An arginine in a loop is the most distinctive residue of this site on glutaredoxin 2 from an unclassified Nocardioides. Its long, positively charged side chain sits near a proline and a run of further basic residues, with a histidine and a phenylalanine on a neighbouring helix. The binder is a 91-residue miniprotein. Nothing here comes from a binding experiment: every structure and every effect is a computed prediction.

Target sequence: MPLIPPVHHSAGTPATGSQPAAAMRVTVVESEACHFCEDALAALSGFAQDHEFALDVVDIRSQTGQALVQRHRPSLTPLVLVDGEFFSQGRLPRRKFAKLLTARGLDG

Starting binder sequence: PNPNARFRGGSRRAQRAMRRFLRIAERLRPRMGEDMRENVEDAIEAAARGDVEFFIPLGFQFIHEARRLTRDPRARRLLRRLRRELRRLAQ

Predicted structure:
Amino acid sequence: MPLIPPVHHSAGTPATGSQPAAAMRVTVVESEACHFCEDALAALSGFAQDHEFALDVVDIRSQTGQALVQRHRPSLTPLVLVDGEFFSQGRLPRRKFAKLLTARGLDG
Amino acid sequence: PNPNARFRGGSRRAQRAMRRFLRIAERLRPRMGEDMRENVEDAIEAAARGDVEFFIPLGFQFIHEARRLTRDPRARRLLRRLRRELRRLAQ
Repeated sequence: MPLIPPVHHSAGTPATGSQPAAAMRVTVVESEACHFCEDALAALSGFAQDHEFALDVVDIRSQTGQALVQRHRPSLTPLVLVDGEFFSQGRLPRRKFAKLLTARGLDG
Repeated sequence: PNPNARFRGGSRRAQRAMRRFLRIAERLRPRMGEDMRENVEDAIEAAARGDVEFFIPLGFQFIHEARRLTRDPRARRLLRRLRRELRRLAQ
């Protein structure tokens, strides 16, 4: 399953280890027919226009998706991780994500 | 977003759901994290523009998160009442 994120970022698989050049990795575990999953990906695409981070999209039914669900035990989709750590579930909080970008020096 | 906001063009059920939502959100405000507060603001904005389809799932997410903030049986009964109103709005 390709996990290809925004076109201006190095493409990579989140399960294959570190990616060179990317300072931050965002993983979205999504399900089918998921309004907030579509909403999150649209929002992250927008952030990716002006900020450099890797974006991996994982199907919840995949082997990788199931492992992440077992580890993080979300009760809502999408499950969003930053550098492998829980960031949010359900509706992606835009202000929280923007603050994270600033805290990491990824937002000018 | 105004905590006294109403549901634009909403039915009596939508207004009741909004009032219940706002009351519980205000009660839990000191315990809410930043992302939960943002989602509450988004729900208020959805109601202000009459967007029932967006309000309903935000309301269900709010209930899920609020149950994790409190074990008080009275608060949980109020959340169940809100869930019932949201289910009826979703029909």

The binder meets the target with two helices. In helix 2, the acidic Glu34, Asp35, Glu38, Glu41 and Asp42 face the target's basic stretch, from the loop arginine, Arg91, to Lys99. In helix 3, Phe54, Pro57 and Leu58 gather around the target's Phe36, while Gln61 and His64 reach its loops. Each variant makes one substitution in the best design so far and is compared with it.

## Asparagine at position 64

Changing the binder's histidine 64 to asparagine is predicted to destabilize the complex. In the starting design, this helix 3 histidine hydrogen-bonds to the target's Ser75 and rests against Leu76. Asparagine can also form hydrogen bonds, but it is smaller and offers little surface to a leucine. The variant cannot be placed reliably on the target, so that explanation is tentative. The histidine stays.

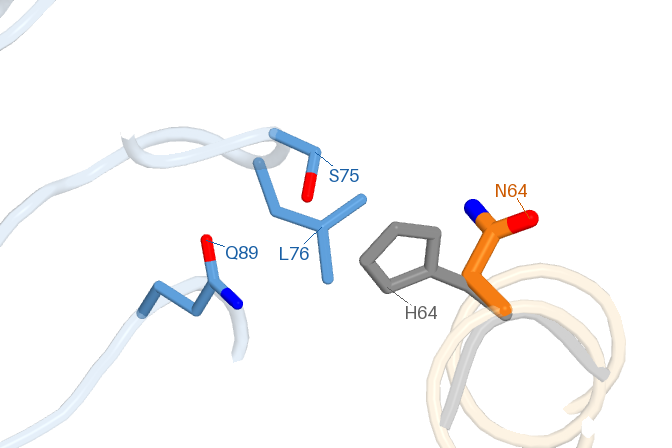
Histidine 64 to asparagine, overlaid on the earlier design's pose near the target's Ser75, Leu76 and Gln89, with the old side chain gray, the new one orange and target residues blue. Dashes in these pictures mark polar contacts in a single prediction; a bond that most other predictions lack is treated as absent in the text.

## Glutamine at position 68

Substituting arginine 68 to glutamine, a turn further along helix 3, leaves the predicted binding about the same. The arginine only grazes the target's Ser75, and the glutamine makes no lasting contact. The binder's His64 also loses its hydrogen bond to Ser75, which suggests that this bond contributes little. The starting design remains the best so far.

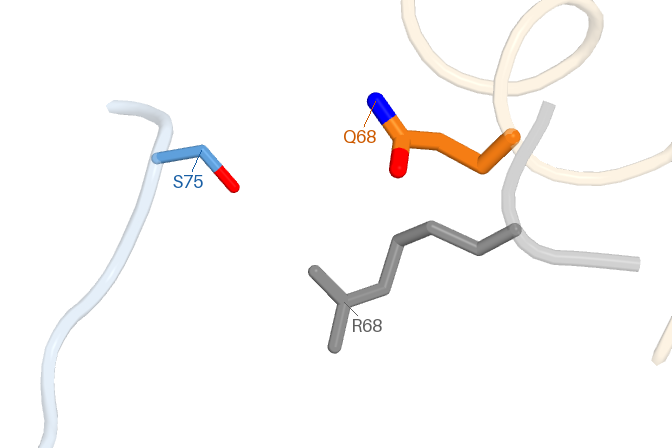
Arginine 68 to glutamine, beside the target's Ser75.

## Tyrosine at position 57

The variant taking proline 57 to tyrosine scores below the starting design. The binder's proline lays its compact ring against the target's Phe36, a good match of nonpolar surfaces. Tyrosine is much larger and may not fit the same space, although the modelled arrangement is too uncertain to show what happens. The proline is retained.

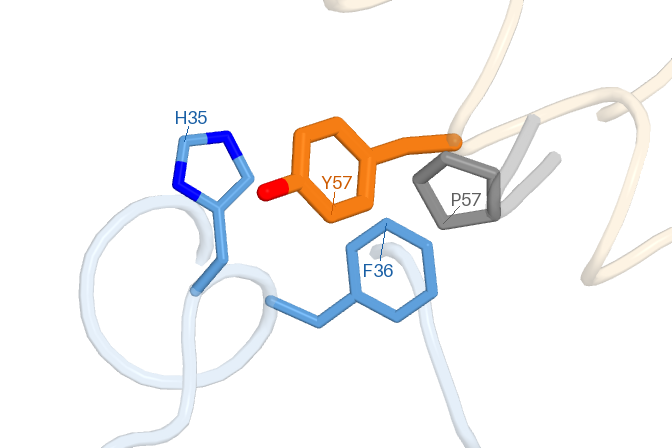
Proline 57 to tyrosine, with the target's His35 and Phe36.

## Isoleucine at position 64

With histidine 64 changed to isoleucine, the predicted effect is neutral. Isoleucine keeps the contact with the target's Leu76 but cannot hydrogen-bond to Ser75. Elsewhere, the binder's Glu38 loses its packing against the target's Arg94. Since a nonpolar residue is tolerated here and asparagine is not, some bulk probably matters more than hydrogen bonding. The substitution is not adopted.

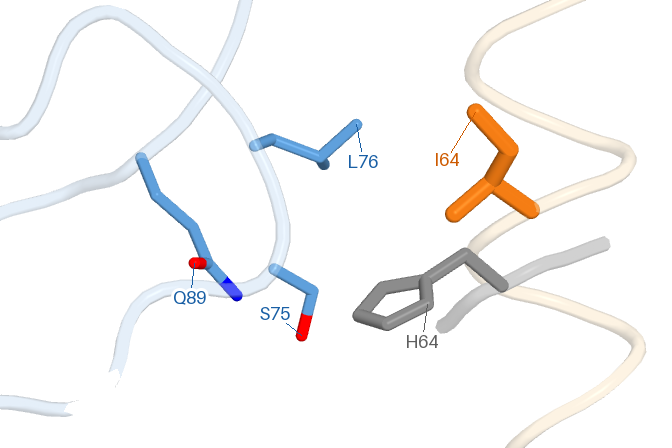
Histidine 64 to isoleucine, near the target's Ser75, Leu76 and Gln89.

## Leucine at position 39

Changing the binder's asparagine 39 to leucine, in helix 2, is predicted to stabilize the complex greatly. The asparagine hardly reaches the target's Arg91, whereas leucine settles against it. Arginine is charged only at its tip, and the carbon chain beneath makes a good partner for a hydrophobic side chain.

The neighbouring contacts change too. The binder's Glu38 now lies against Arg91 and forms a salt bridge with it, and Glu34 gains contact with the target's Arg95. In exchange, the binder gives up the salt bridge from Asp35 to Lys96, the contact from Phe54 to Arg91 and the hydrogen bond from His64 to Ser75. A plausible reading is that leucine helps hold Arg91 where the acidic residues can engage it. This variant becomes the best design so far.

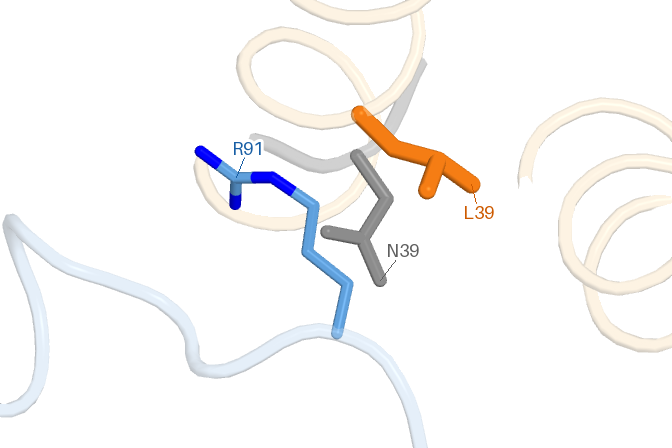
Asparagine 39 to leucine, beside the target's Arg91.

## Aspartate at position 34

Shortening the binder's glutamate 34 to aspartate makes no appreciable difference to the predicted stability. The glutamate, in helix 2, touches the target's Arg95 and pairs with Lys99. Aspartate preserves both interactions and adds a salt bridge to Arg95. That this brings no gain may reflect competition from water, which often leaves ion pairs at the edge of an interface worth little. Glu34 is kept.

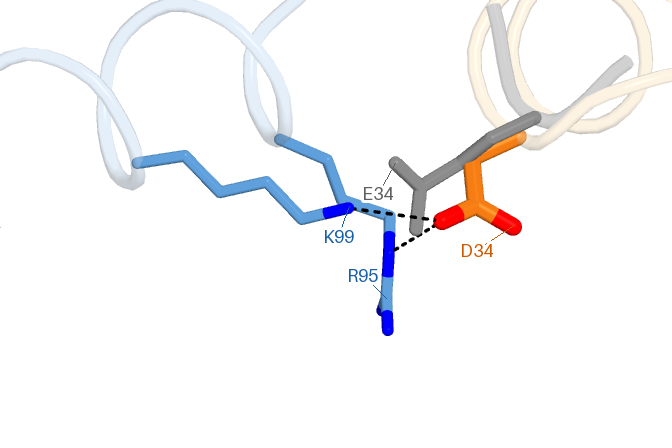
Glutamate 34 to aspartate, with the target's Arg95 and Lys99.

## Glutamate at position 58

The substitution of leucine 58 to glutamate is expected to give a much weaker binder. From helix 3, the leucine touches both Phe36 and Arg91 of the target. An acid might seem a natural partner for the arginine, but it would also bring a charge against the phenylalanine ring and remove hydrophobic surface. No dependable bound arrangement emerges to confirm this, and the leucine stays.

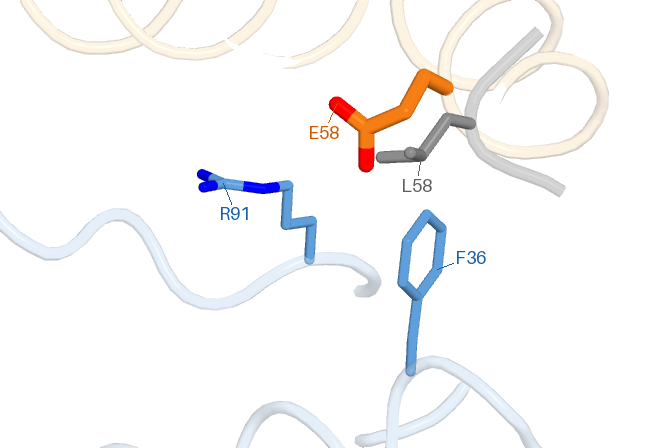
Leucine 58 to glutamate, with the target's Phe36 and Arg91.

## Methionine at position 54

Changing phenylalanine 54 to methionine has a strongly negative predicted effect. In the best design so far, this helix 3 ring spans the target's His35, Phe36 and Asp39. Methionine reaches only Phe36. The binder's Asp35 recovers its salt bridge to the target's Lys96, while Glu34 loses its packing against Arg95. Methionine is hydrophobic but thin and flexible, so the patch seems to call for a broad, flat side chain. The variant is dropped.

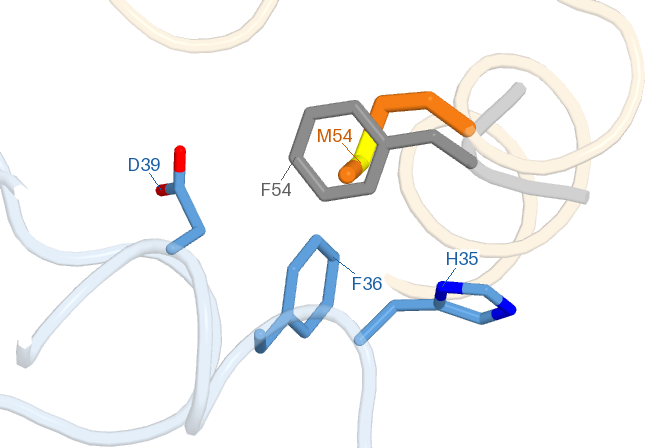
Phenylalanine 54 to methionine, facing the target's His35, Phe36 and Asp39.

## Tryptophan at position 54

The variant taking phenylalanine 54 to tryptophan scores above the best design so far. Tryptophan touches the same target residues, His35, Phe36 and Asp39, and its larger double ring probably covers them more fully. Further away, the binder's Asp35 gains contact with the target's Lys96, and His64 with Ser75. Together with the methionine result, this points to aromatic surface as the useful property here. Trp54 is carried forward alongside Leu39.

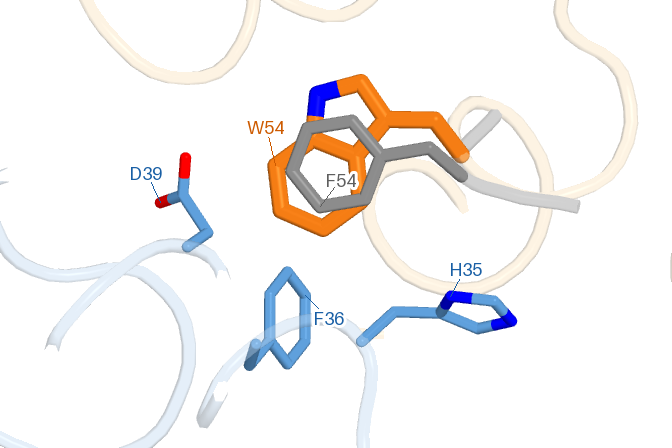
Phenylalanine 54 to tryptophan, facing the target's His35, Phe36 and Asp39.

## Asparagine at position 42

Substituting the binder's aspartate 42 to asparagine is predicted to destabilize the complex severely. The aspartate, in helix 2, lies against the target's Arg91 and forms a salt bridge with it. Asparagine has almost the same shape and keeps the contact, but offers only a neutral hydrogen bond. The binder's Asp35 gains a backbone hydrogen bond with Arg91, and His64 loses touch with Ser75. With the shape so nearly unchanged, the missing charge is the likely cause, and Asp42 remains.

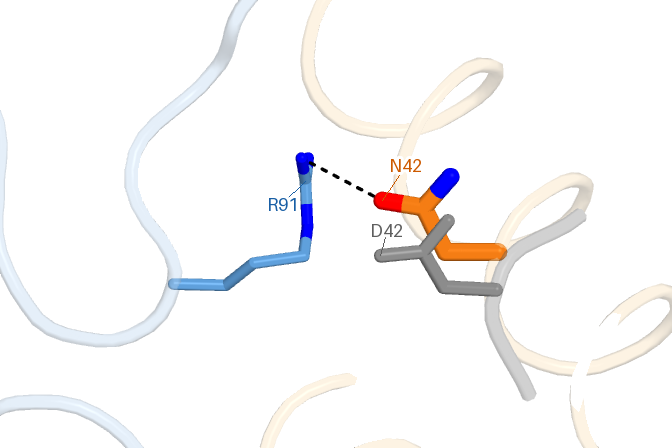
Aspartate 42 to asparagine, beside the target's Arg91.

## Tryptophan at position 34

Changing glutamate 34 to tryptophan leaves the prediction essentially level. The glutamate at this stage forms salt bridges with the target's Arg95 and Lys99, and tryptophan gives these up while still leaning on Arg95. The binder also loses packing from Asp35 to Lys96 and from Glu38 to Pro93 and Arg95. The large ring may make up for these losses, or they may simply matter little. Either way, position 34 does not appear to need a charge. The best design so far is unchanged.

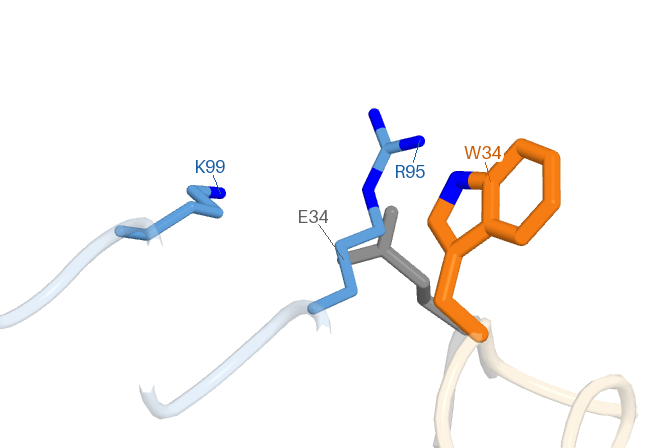
Glutamate 34 to tryptophan, with the target's Arg95 and Lys99.

## Lysine at position 58

The variant with leucine 58 changed to lysine scores far below the best design so far. It replaces the nonpolar contact with the target's Phe36 and Arg91 by a positive charge close to that arginine, and its position on the target becomes uncertain. Repulsion alone would not explain why glutamate also fares badly. More likely, a charge of either sign is unwelcome in this packed spot, so Leu58 is retained.

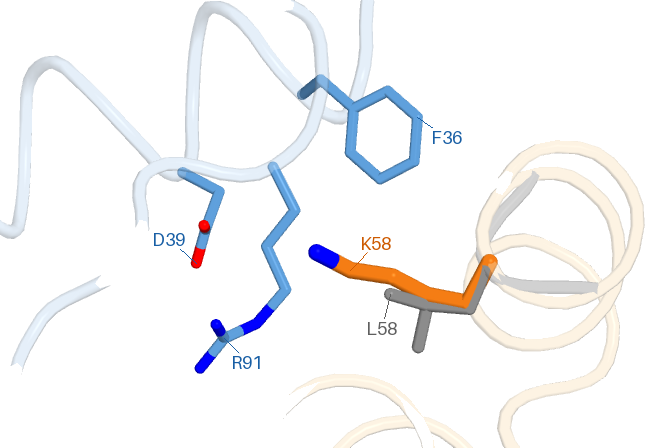
Leucine 58 to lysine, overlaid on the earlier design's pose with the target's Phe36, Asp39 and Arg91.

## Proline at position 42

Changing aspartate 42 to proline is expected to make a far weaker binder. Proline still touches the target's Arg91, but the salt bridge disappears. The binder's Glu38 loses its own packing and salt bridge with Arg91, and Asp35 leaves Pro93. New hydrogen bonds, from Glu38 to the backbone of the target's Lys96 and from His64 to Ser75, do not compensate. Proline may distort helix 2, but what it shares with asparagine is the absence of a negative charge. The aspartate stays.

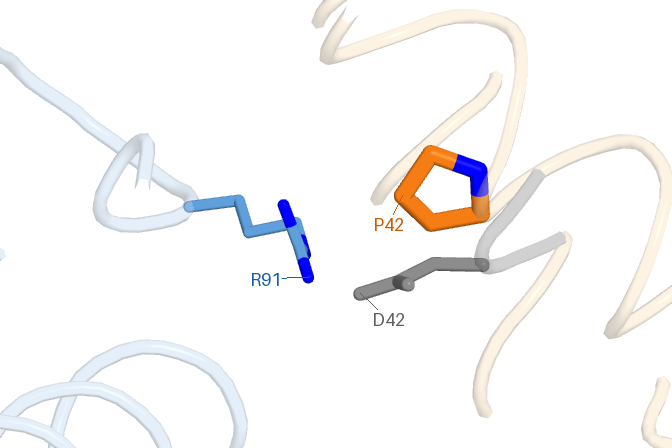
Aspartate 42 to proline, beside the target's Arg91.

## Isoleucine at position 57

For proline 57 to isoleucine, the predicted effect is negative. Isoleucine keeps the contact with the target's Phe36 and extends to His35, which also gains a hydrogen bond from the binder's Glu53. However, the binder's Leu58 no longer touches Arg91. The branched side chain may shift helix 3 enough to disturb the existing fit. It is not carried forward.

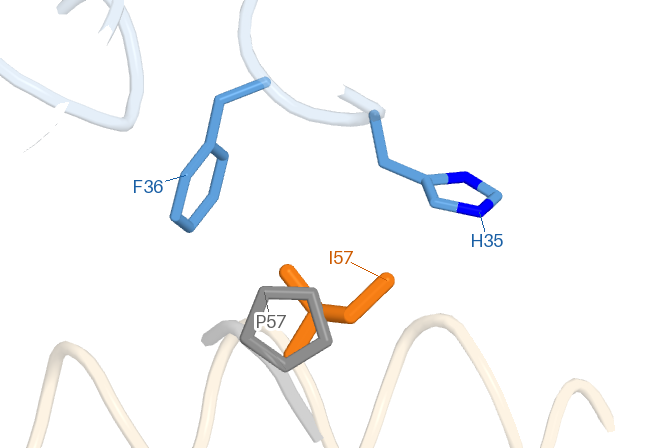
Proline 57 to isoleucine, with the target's His35 and Phe36.

## Valine at position 57

Proline 57 to valine likewise scores below the best design so far. Valine touches the target's His35 as well as Phe36, but the binder again loses the contact from Leu58 to Arg91, along with that from Glu38 to Pro93. Because valine is close to proline in size, bulk alone is an unlikely explanation. Proline's particular shape or backbone constraint may matter, and it is kept.

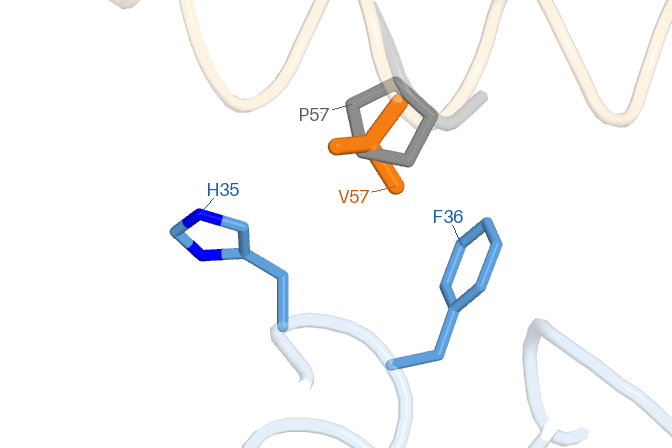
Proline 57 to valine, with the target's His35 and Phe36.

## Tyrosine at position 57 with Leu39 and Trp54

Proline 57 to tyrosine, now made in the design carrying Leu39 and Trp54, is predicted to destabilize the complex greatly. Tyrosine touches the target's His35 in addition to Phe36, and the binder's Glu53 hydrogen-bonds to His35. No contact is lost, so the contacts do not account for the drop. Every replacement tried here removes proline's rigid ring, which remains a possible common cause. The proline stays.

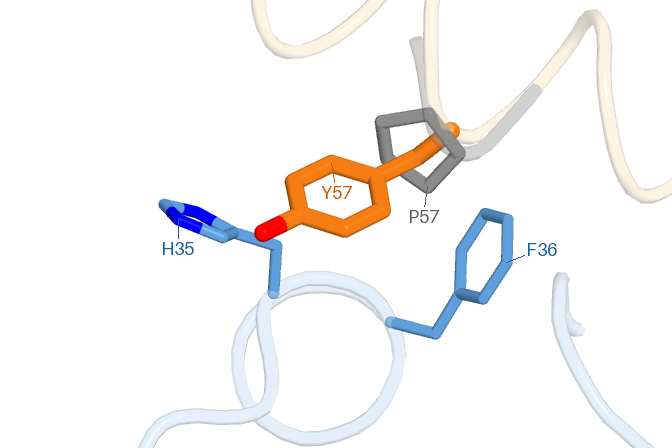
Proline 57 to tyrosine, with the target's His35 and Phe36.

## What this target wants

The best design overall carries two substitutions, asparagine 39 to leucine and phenylalanine 54 to tryptophan. It is expected to be a much stronger binder than the starting design, and its interface is modelled with confidence.

Final binder sequence: PNPNARFRGGSRRAQRAMRRFLRIAERLRPRMGEDMRELVEDAIEAAARGDVEWFIPLGFQFIHEARRLTRDPRARRLLRRLRRELRRLAQ

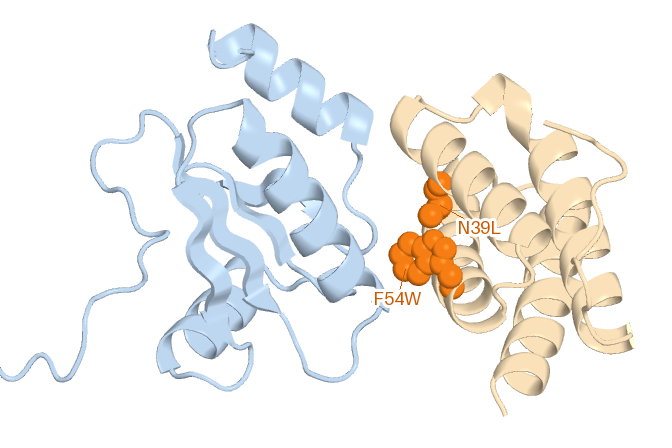
The whole final complex, with the target pale blue, the binder pale orange and the side chains that differ from the start as orange spheres.

The predictions favor surrounding the target's Arg91 with both nonpolar surface and negative charge: leucines at binder positions 39 and 58, and an aspartate at 42. Over the target's His35, Phe36 and Asp39, they favor a broad aromatic residue at 54, with tryptophan the best of those tried, and a proline at 57 against Phe36.

Several other binder residues support the modelled interface, although none was varied. Glu38 pairs with the target's Arg91 and Arg95 and hydrogen-bonds to the backbone of Arg94 and Arg95. Gln61 hydrogen-bonds to the backbone of Gln89 and Arg91, Glu41 pairs with Arg95, and Asp35 rests against Pro93 and Lys96. The edges are more forgiving: position 34 accepts an acid or tryptophan, 68 accepts glutamine, and 64 accepts isoleucine, though not asparagine.

The predictions argue against placing a charge at 58, removing the charge at 42, giving up the aromatic ring at 54, or trading the proline at 57 for a branched or aromatic residue, even one that touches more of the target.